Researcher: The target is an acyl-CoA thioesterase from Alphaproteobacteria.

Target sequence: MQDVAADRQTDRADVTERADLVLPGQANHYGTLFAGQALSLMASAAFTAASRHARHDMVLTGVDTLRLDAPVPVGSLFVTQARLQRRGRSSVTIAVTGICENPRSGHRTQVAQGQFRLVAVDPDGRPQPITDRSSADENP

Starting minibinder: MTILEFLDQNLKGMDKEAAIRFAKSNGFRVSEDPDLPNDVVVRRKDGSRPKWVVVFRNGKYAAVIEQN

Backbone model:
Amino acid sequence: MQDVAADRQTDRADVTERADLVLPGQANHYGTLFAGQALSLMASAAFTAASRHARHDMVLTGVDTLRLDAPVPVGSLFVTQARLQRRGRSSVTIAVTGICENPRSGHRTQVAQGQFRLVAVDPDGRPQPITDRSSADENP
Amino acid sequence: MTILEFLDQNLKGMDKEAAIRFAKSNGFRVSEDPDLPNDVVVRRKDGSRPKWVVVFRNGKYAAVIEQN
Repeated sequence: MQDVAADRQTDRADVTERADLVLPGQANHYGTLFAGQALSLMASAAFTAASRHARHDMVLTGVDTLRLDAPVPVGSLFVTQARLQRRGRSSVTIAVTGICENPRSGHRTQVAQGQFRLVAVDPDGRPQPITDRSSADENP
Repeated sequence: MTILEFLDQNLKGMDKEAAIRFAKSNGFRVSEDPDLPNDVVVRRKDGSRPKWVVVFRNGKYAAVIEQN
């Protein structure tokens, strides 16, 4: 008859979220977020998610199918949600959704989506396998 | 193949000047905003939506964004 919270935590385990207020310096003459600023915020979210999953130094190597479907006005929150979509030997693919949130009402509309590819690297910048952090004792 | 996919596949490895030349030679209109020196805007000749914002980082193609 307790611990309803445990079920809710499982639903959010894969998602990294941050919210950023859209400022005039990030916007065009029409008062809407520059596409390149949206890219930078989404890339930052992807990097954060990738680093948390891999616990490695990561380098962004590609951005696929990035769309910005609606304007994001100054004074809105640009919310990014990032989740692991695919894990390879040295790479991860992070799906990022951009959301425009009205800070007064909390109303959200999805306005952007894209996929970000990151590669784990050693100190020389060379690709390096992502080691499963839970399997240290299972090696033959 | 979509225009977004076409641009992304063909612009890999290009610097800004090469990307502008490629887009123009394939029949697109290209414009630049002095306030956004790391971006190039690509449009169909008739100016119809969407536009494609090509972003450069460290002098090389980084991404293209389809903006409706």

Modeller: Every structure and outcome here is computed, and none is measured.

Researcher: The binder's Arg57, on its third strand, hydrogen-bonds to the target's Ser40. If we introduce p.Arg57Phe, should we expect an improvement?

Modeller: No, expect a large decline in binding. Phenylalanine only grazes the target's Leu39 and Ser40, and its ring cannot replace the hydrogen bond. Losing that polar link probably contributes. The starting design remains the running best.

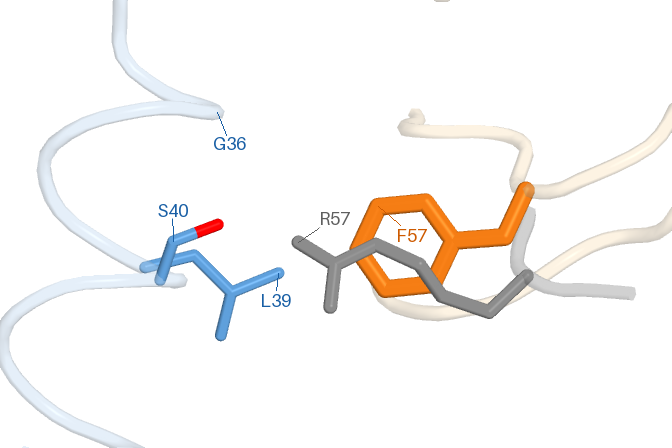
The p.Arg57Phe edit near the target's Gly36, Leu39 and Ser40, with the old side chain gray, the new one orange and target residues blue. The close-ups each come from a single predicted structure, whose polar contacts are dashed; the text counts only contacts that most of the models share.

Researcher: Ala62, on the binder's fourth strand, makes no steady contact with the target. How does predicted affinity change with p.Ala62Tyr?

Modeller: It rises. Tyrosine reaches the target's Leu39 and Leu60, and its ring probably covers hydrophobic surface that alanine is too short to reach. This variant becomes the running best.

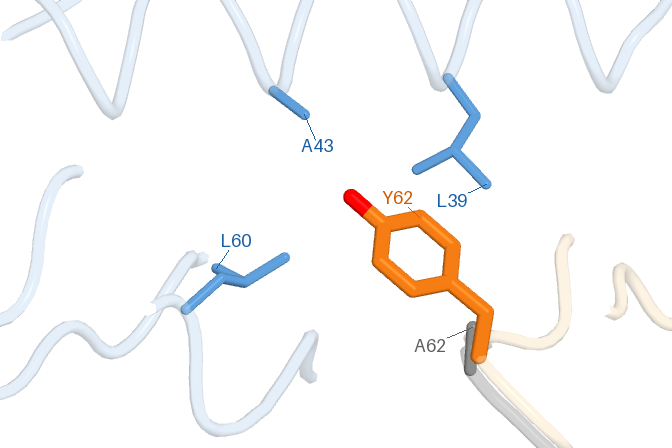
The p.Ala62Tyr edit with the target's Leu39, Ala43 and Leu60.

Researcher: On the same strand, the binder's Gln67 rests against the target's Leu68. Before I order p.Gln67Val, is it predicted to hurt binding?

Modeller: No, it's essentially neutral. Valine makes only light contact with the target's Ala35 and Leu68, which suggests that little depends on glutamine's closer fit. Gln67 stays.

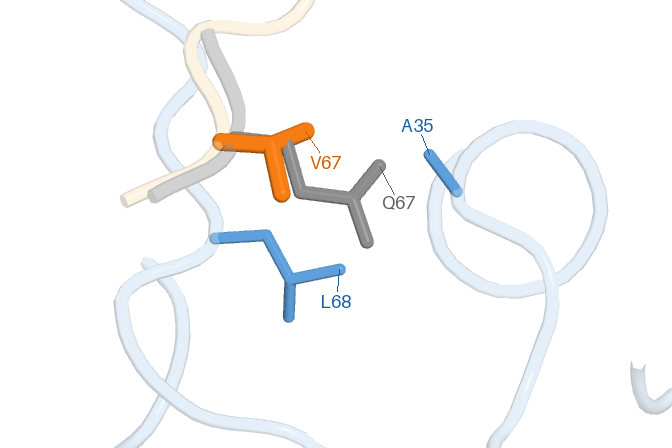
The p.Gln67Val edit with the target's Ala35 and Leu68.

Researcher: Asp8, in the binder's first helix, sits near the target's Asp64, also negative. Rate p.Asp8Thr as positive, negative or null for predicted affinity.

Modeller: Positive, most likely. Threonine just brushes the target's Val63 and Asp64, so the gain probably comes from removing charge repulsion. It comes even though a salt bridge between the binder's Glu66 and the target's Arg67 drops out. Thr8 joins Tyr62 in the running best.

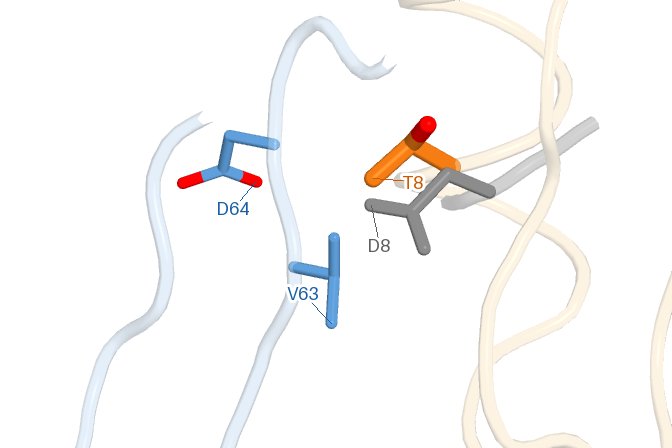
The p.Asp8Thr edit with the target's Val63 and Asp64.

Researcher: The binder's Lys12, in a loop, lies near the target's Arg117, and both are positive. Should we expect p.Lys12Glu to improve binding?

Modeller: No, expect no meaningful change. Glutamate finds no steady partner, although the binder's Glu66 regains its salt bridge. A flexible lysine in a loop may avoid Arg117 easily enough that there is little repulsion to relieve. Lys12 stays.

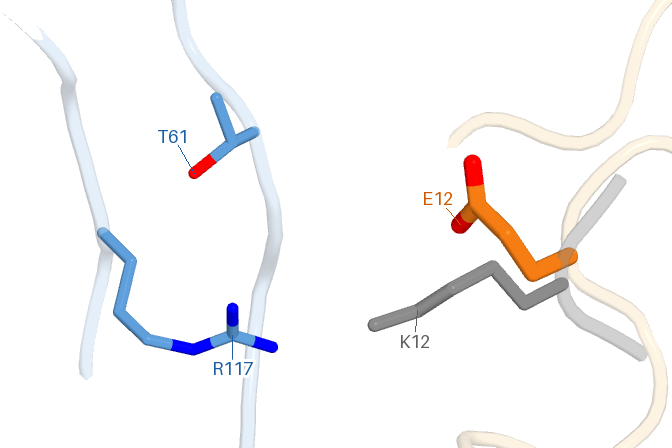
The p.Lys12Glu edit with the target's Thr61 and Arg117.

Researcher: Back to the binder's Arg57 and its hydrogen bond to the target's Ser40. What does p.Arg57Pro do to predicted affinity?

Modeller: It falls. Proline has no steady contact with the target, and the return of the binder's Glu66 salt bridge doesn't compensate. Like phenylalanine, it gives up the bond to Ser40, which points to a need for a long polar side chain here. We keep Arg57.

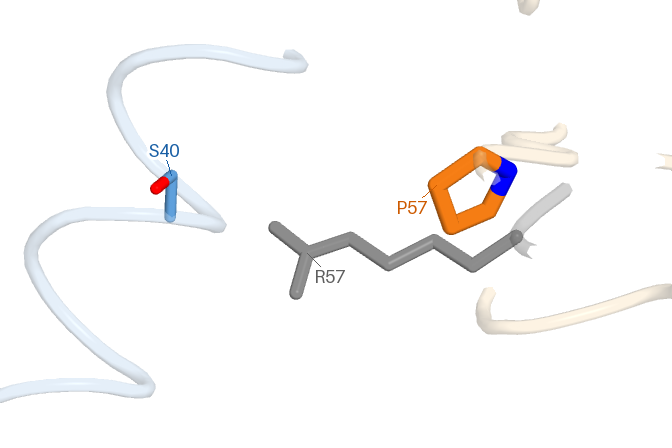
The p.Arg57Pro edit with the target's Ser40.

Researcher: The binder's last residue, Asn68, forms a backbone hydrogen bond with the target's Leu68. Would p.Asn68Ile harm predicted binding?

Modeller: No, it makes little difference. Isoleucine keeps that bond and leans on the target's Asp69, and the binder's Glu66 salt bridge reappears. A backbone bond needs no particular side chain, which may explain the tolerance. The edit is not carried forward.

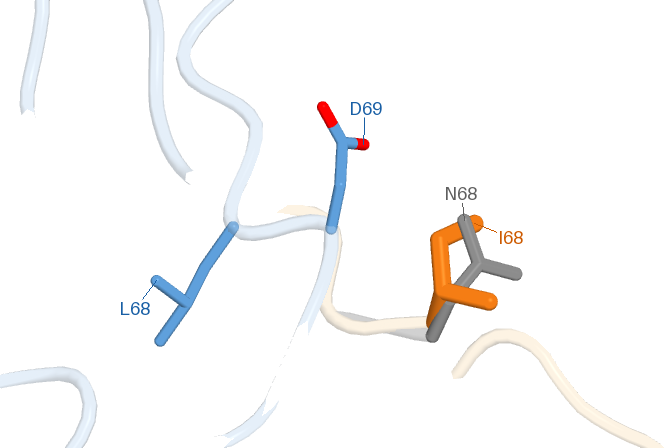
The p.Asn68Ile edit with the target's Leu68 and Asp69.

Researcher: Leu36, in a binder loop, lies against the target's Phe34. Is p.Leu36Glu positive, negative or null for predicted affinity?

Modeller: Negative, most likely. Glutamate still touches Phe34, and the binder's Asp35 gains a hydrogen bond to the target's His29. But a charged carboxylate is probably a poorer neighbour for that aromatic ring than a hydrophobic leucine. Leu36 stays.

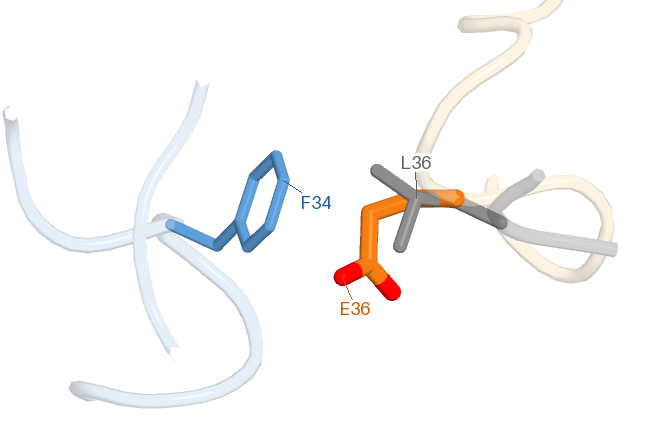
The p.Leu36Glu edit with the target's Phe34.

Researcher: Ile65, on the binder's fourth strand, nestles against the target's Ala35, Leu39 and Leu66. Should we expect an improvement from p.Ile65Phe?

Modeller: No, expect binding to drop sharply. Phenylalanine keeps those neighbours and adds the target's Ala38, Arg67 and Leu68. The binder's Arg57 also bonds to the backbone of the target's Gly36, and the Glu66 salt bridge returns. The added contacts don't explain the drop, though a broad, rigid ring may fit poorly between the target's helix and loop. The running best is unchanged.

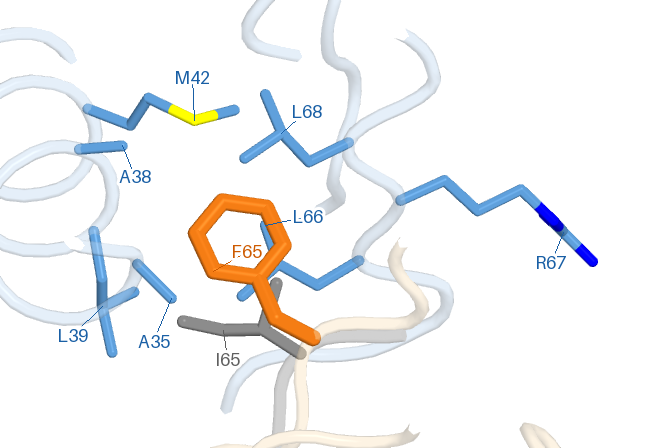
The p.Ile65Phe edit with the target's Ala35, Ala38, Leu39, Met42, Leu66, Arg67 and Leu68.

Researcher: Leu4, in the binder's first helix, touches the target's Thr65. Describe the change in predicted affinity from p.Leu4Phe.

Modeller: Predicted affinity falls. The ring spreads across the target's Asp64, Thr65 and Leu66, and the binder's Lys12 is no longer near the target's Arg117. Neither change obviously accounts for the loss, but leucine's shape may suit this spot better. We keep Leu4.

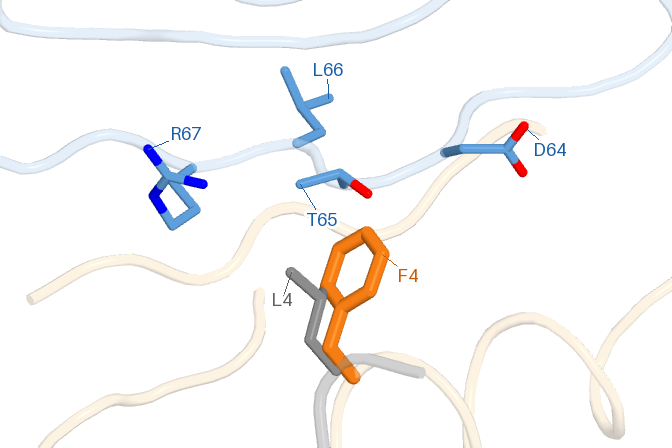
The p.Leu4Phe edit with the target's Asp64, Thr65, Leu66 and Arg67.

Researcher: Take the binder's Ile65 again, against the target's Ala35, Leu39 and Leu66. Before p.Ile65Met goes on the order sheet, is it predicted to hurt?

Modeller: No, it is predicted to help. Methionine keeps those contacts and extends to the target's Arg67 and Leu68. Phenylalanine reaches them too, so the difference is probably that a slim, flexible chain can adapt to the space where a ring cannot. The running best now carries Thr8, Tyr62 and Met65.

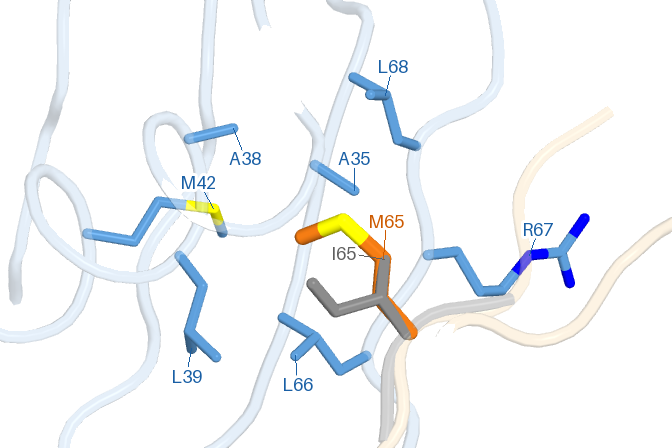
The p.Ile65Met edit with the target's Ala35, Ala38, Leu39, Met42, Leu66, Arg67 and Leu68.

Researcher: Asp39, on the binder's second strand, only skims the target's Gly36. How would you rate p.Asp39Glu for predicted affinity?

Modeller: Null, most likely. The longer side chain forms a hydrogen bond to the backbone of Gly36. That bond may do little more than replace one with water, leaving no net benefit. Asp39 stays.

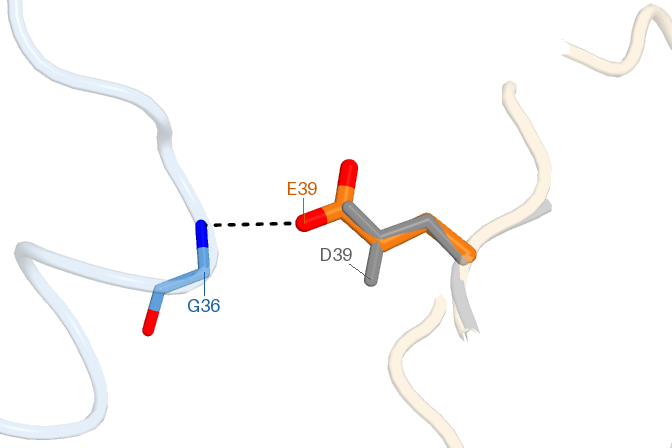
The p.Asp39Glu edit with the target's Gly36.

Researcher: In the running best, the binder's Leu4 touches the target's Thr65 and Arg67. If we introduce p.Leu4Trp, should binding improve?

Modeller: No, expect a steep decline. Tryptophan lies along the target's Val63, Asp64, Thr65 and Leu66 but leaves Arg67, and the binder's Ala63 loses contact with the target's Val63. The bulky ring may disturb how the neighbouring binder strand sits. The edit is set aside.

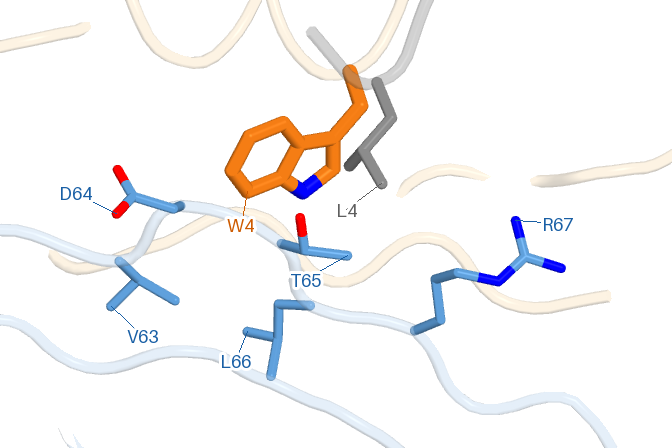
The p.Leu4Trp edit with the target's Val63, Asp64, Thr65, Leu66 and Arg67.

Researcher: From the same binder Leu4, against the target's Thr65 and Arg67, what happens to predicted affinity with p.Leu4Met?

Modeller: It falls a long way. Methionine gives up both contacts and settles against the target's Leu66. It is close to leucine in size, so bulk alone can't explain the losses here, and leucine's branched shape may be what matters. Leu4 stays.

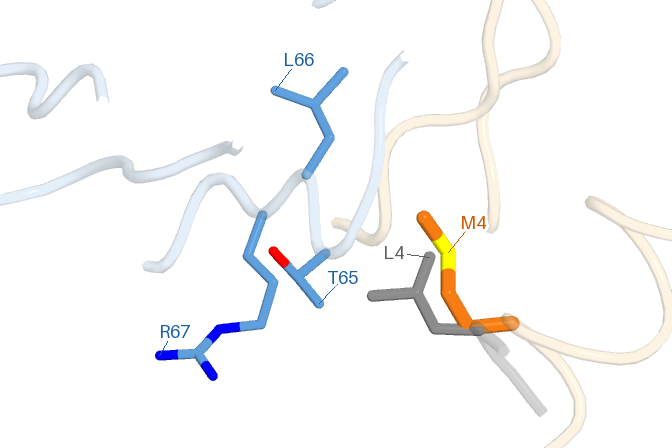
The p.Leu4Met edit with the target's Thr65, Leu66 and Arg67.

Researcher: Glu17, in the binder's second helix, has no steady target contact. Does p.Glu17Ala hurt predicted binding?

Modeller: No, it's essentially neutral. Alanine makes no steady contact either, as fits a position away from the interface. The running best keeps Glu17.

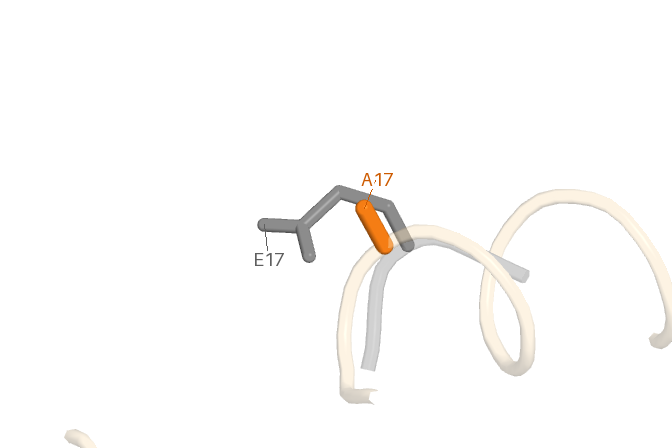
The p.Glu17Ala edit, with no target residue close enough to be drawn.

Researcher: Consider the binder's Leu4 and its contacts with the target's Thr65 and Arg67. Rate p.Leu4Tyr for predicted affinity.

Modeller: Negative, most likely. Tyrosine lies against the target's Asp64, Thr65 and Leu66 and hydrogen-bonds to the backbone of Val63, Thr65 and Leu66, but it loses Arg67. The new bonds apparently don't make up for leucine's fit, in keeping with the other replacements here. We keep Leu4.

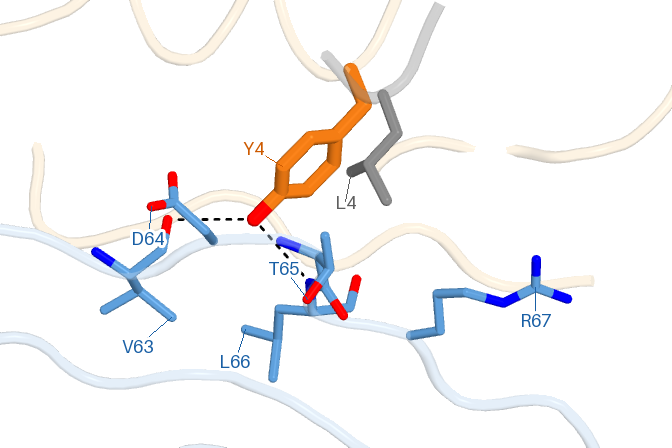
The p.Leu4Tyr edit with the target's Val63, Asp64, Thr65, Leu66 and Arg67.

Researcher: Lys45, in a binder loop, has no steady contact with the target. Should we expect p.Lys45Arg to improve binding?

Modeller: No, expect it to stay about the same. Arginine keeps the positive charge and also finds no target partner, so there is probably little for it to affect. Lys45 stays.

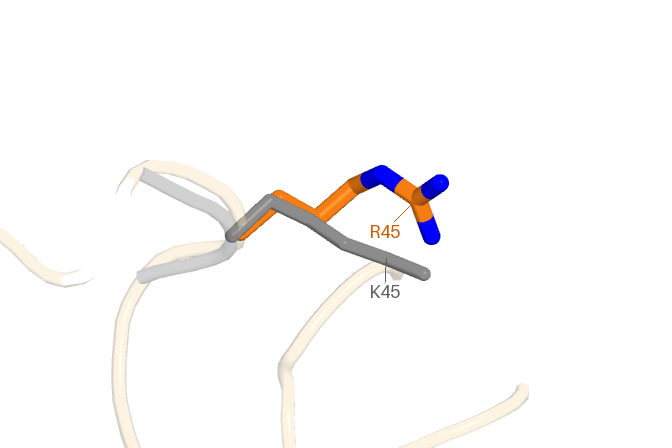
The p.Lys45Arg edit, with no target residue close enough to be drawn.

Researcher: Which design is best overall?

Modeller: The one carrying p.Asp8Thr/p.Ala62Tyr/p.Ile65Met. It is predicted to bind far better than the starting design, and its interface is modelled with confidence.

Final sequence: MTILEFLTQNLKGMDKEAAIRFAKSNGFRVSEDPDLPNDVVVRRKDGSRPKWVVVFRNGKYYAVMEQN

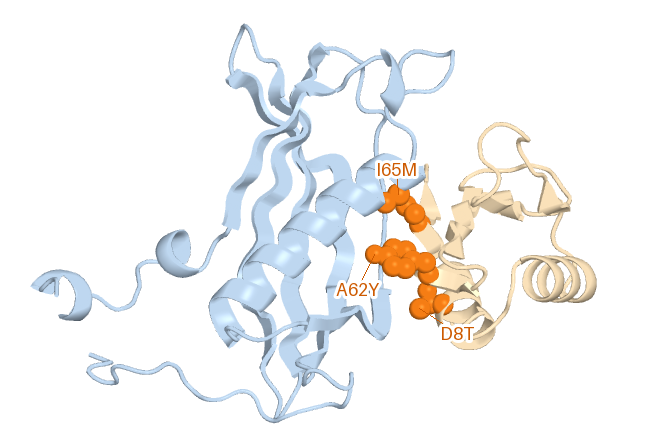
The whole final complex, with the target pale blue, the binder pale orange and the side chains that differ from the start as orange spheres.

Researcher: What does this target want from a binder?

Modeller: The predictions favor well-fitted hydrophobic side chains over the target's Ala35, Leu39, Leu60 and Leu66. The binder's fourth strand supplies much of this, with an aromatic tyrosine at 62, Ala63 beside it and a flexible methionine at 65, supported by Val53 and Val55 on the third strand. The binder's Glu66 and Asn68 add backbone hydrogen bonds to the target's Leu66 and Leu68.

Around that core, the predictions favor leucine at binder position 4 against the target's Thr65 and Arg67, a hydrophobic residue at 36 against the target's Phe34, arginine at 57 for the target's Ser40, and an uncharged residue such as threonine at 8, near the target's Asp64. Binder positions 12, 17, 39, 45, 67 and 68 tolerate the edits tried, without gain.

They disfavor aromatic rings or methionine at binder position 4, phenylalanine at 65, phenylalanine or proline at 57, and negative charge at 8 or 36. Extra contacts alone are a poor guide, since predicted binding here seems to depend more on whether a side chain's shape and charge suit its site.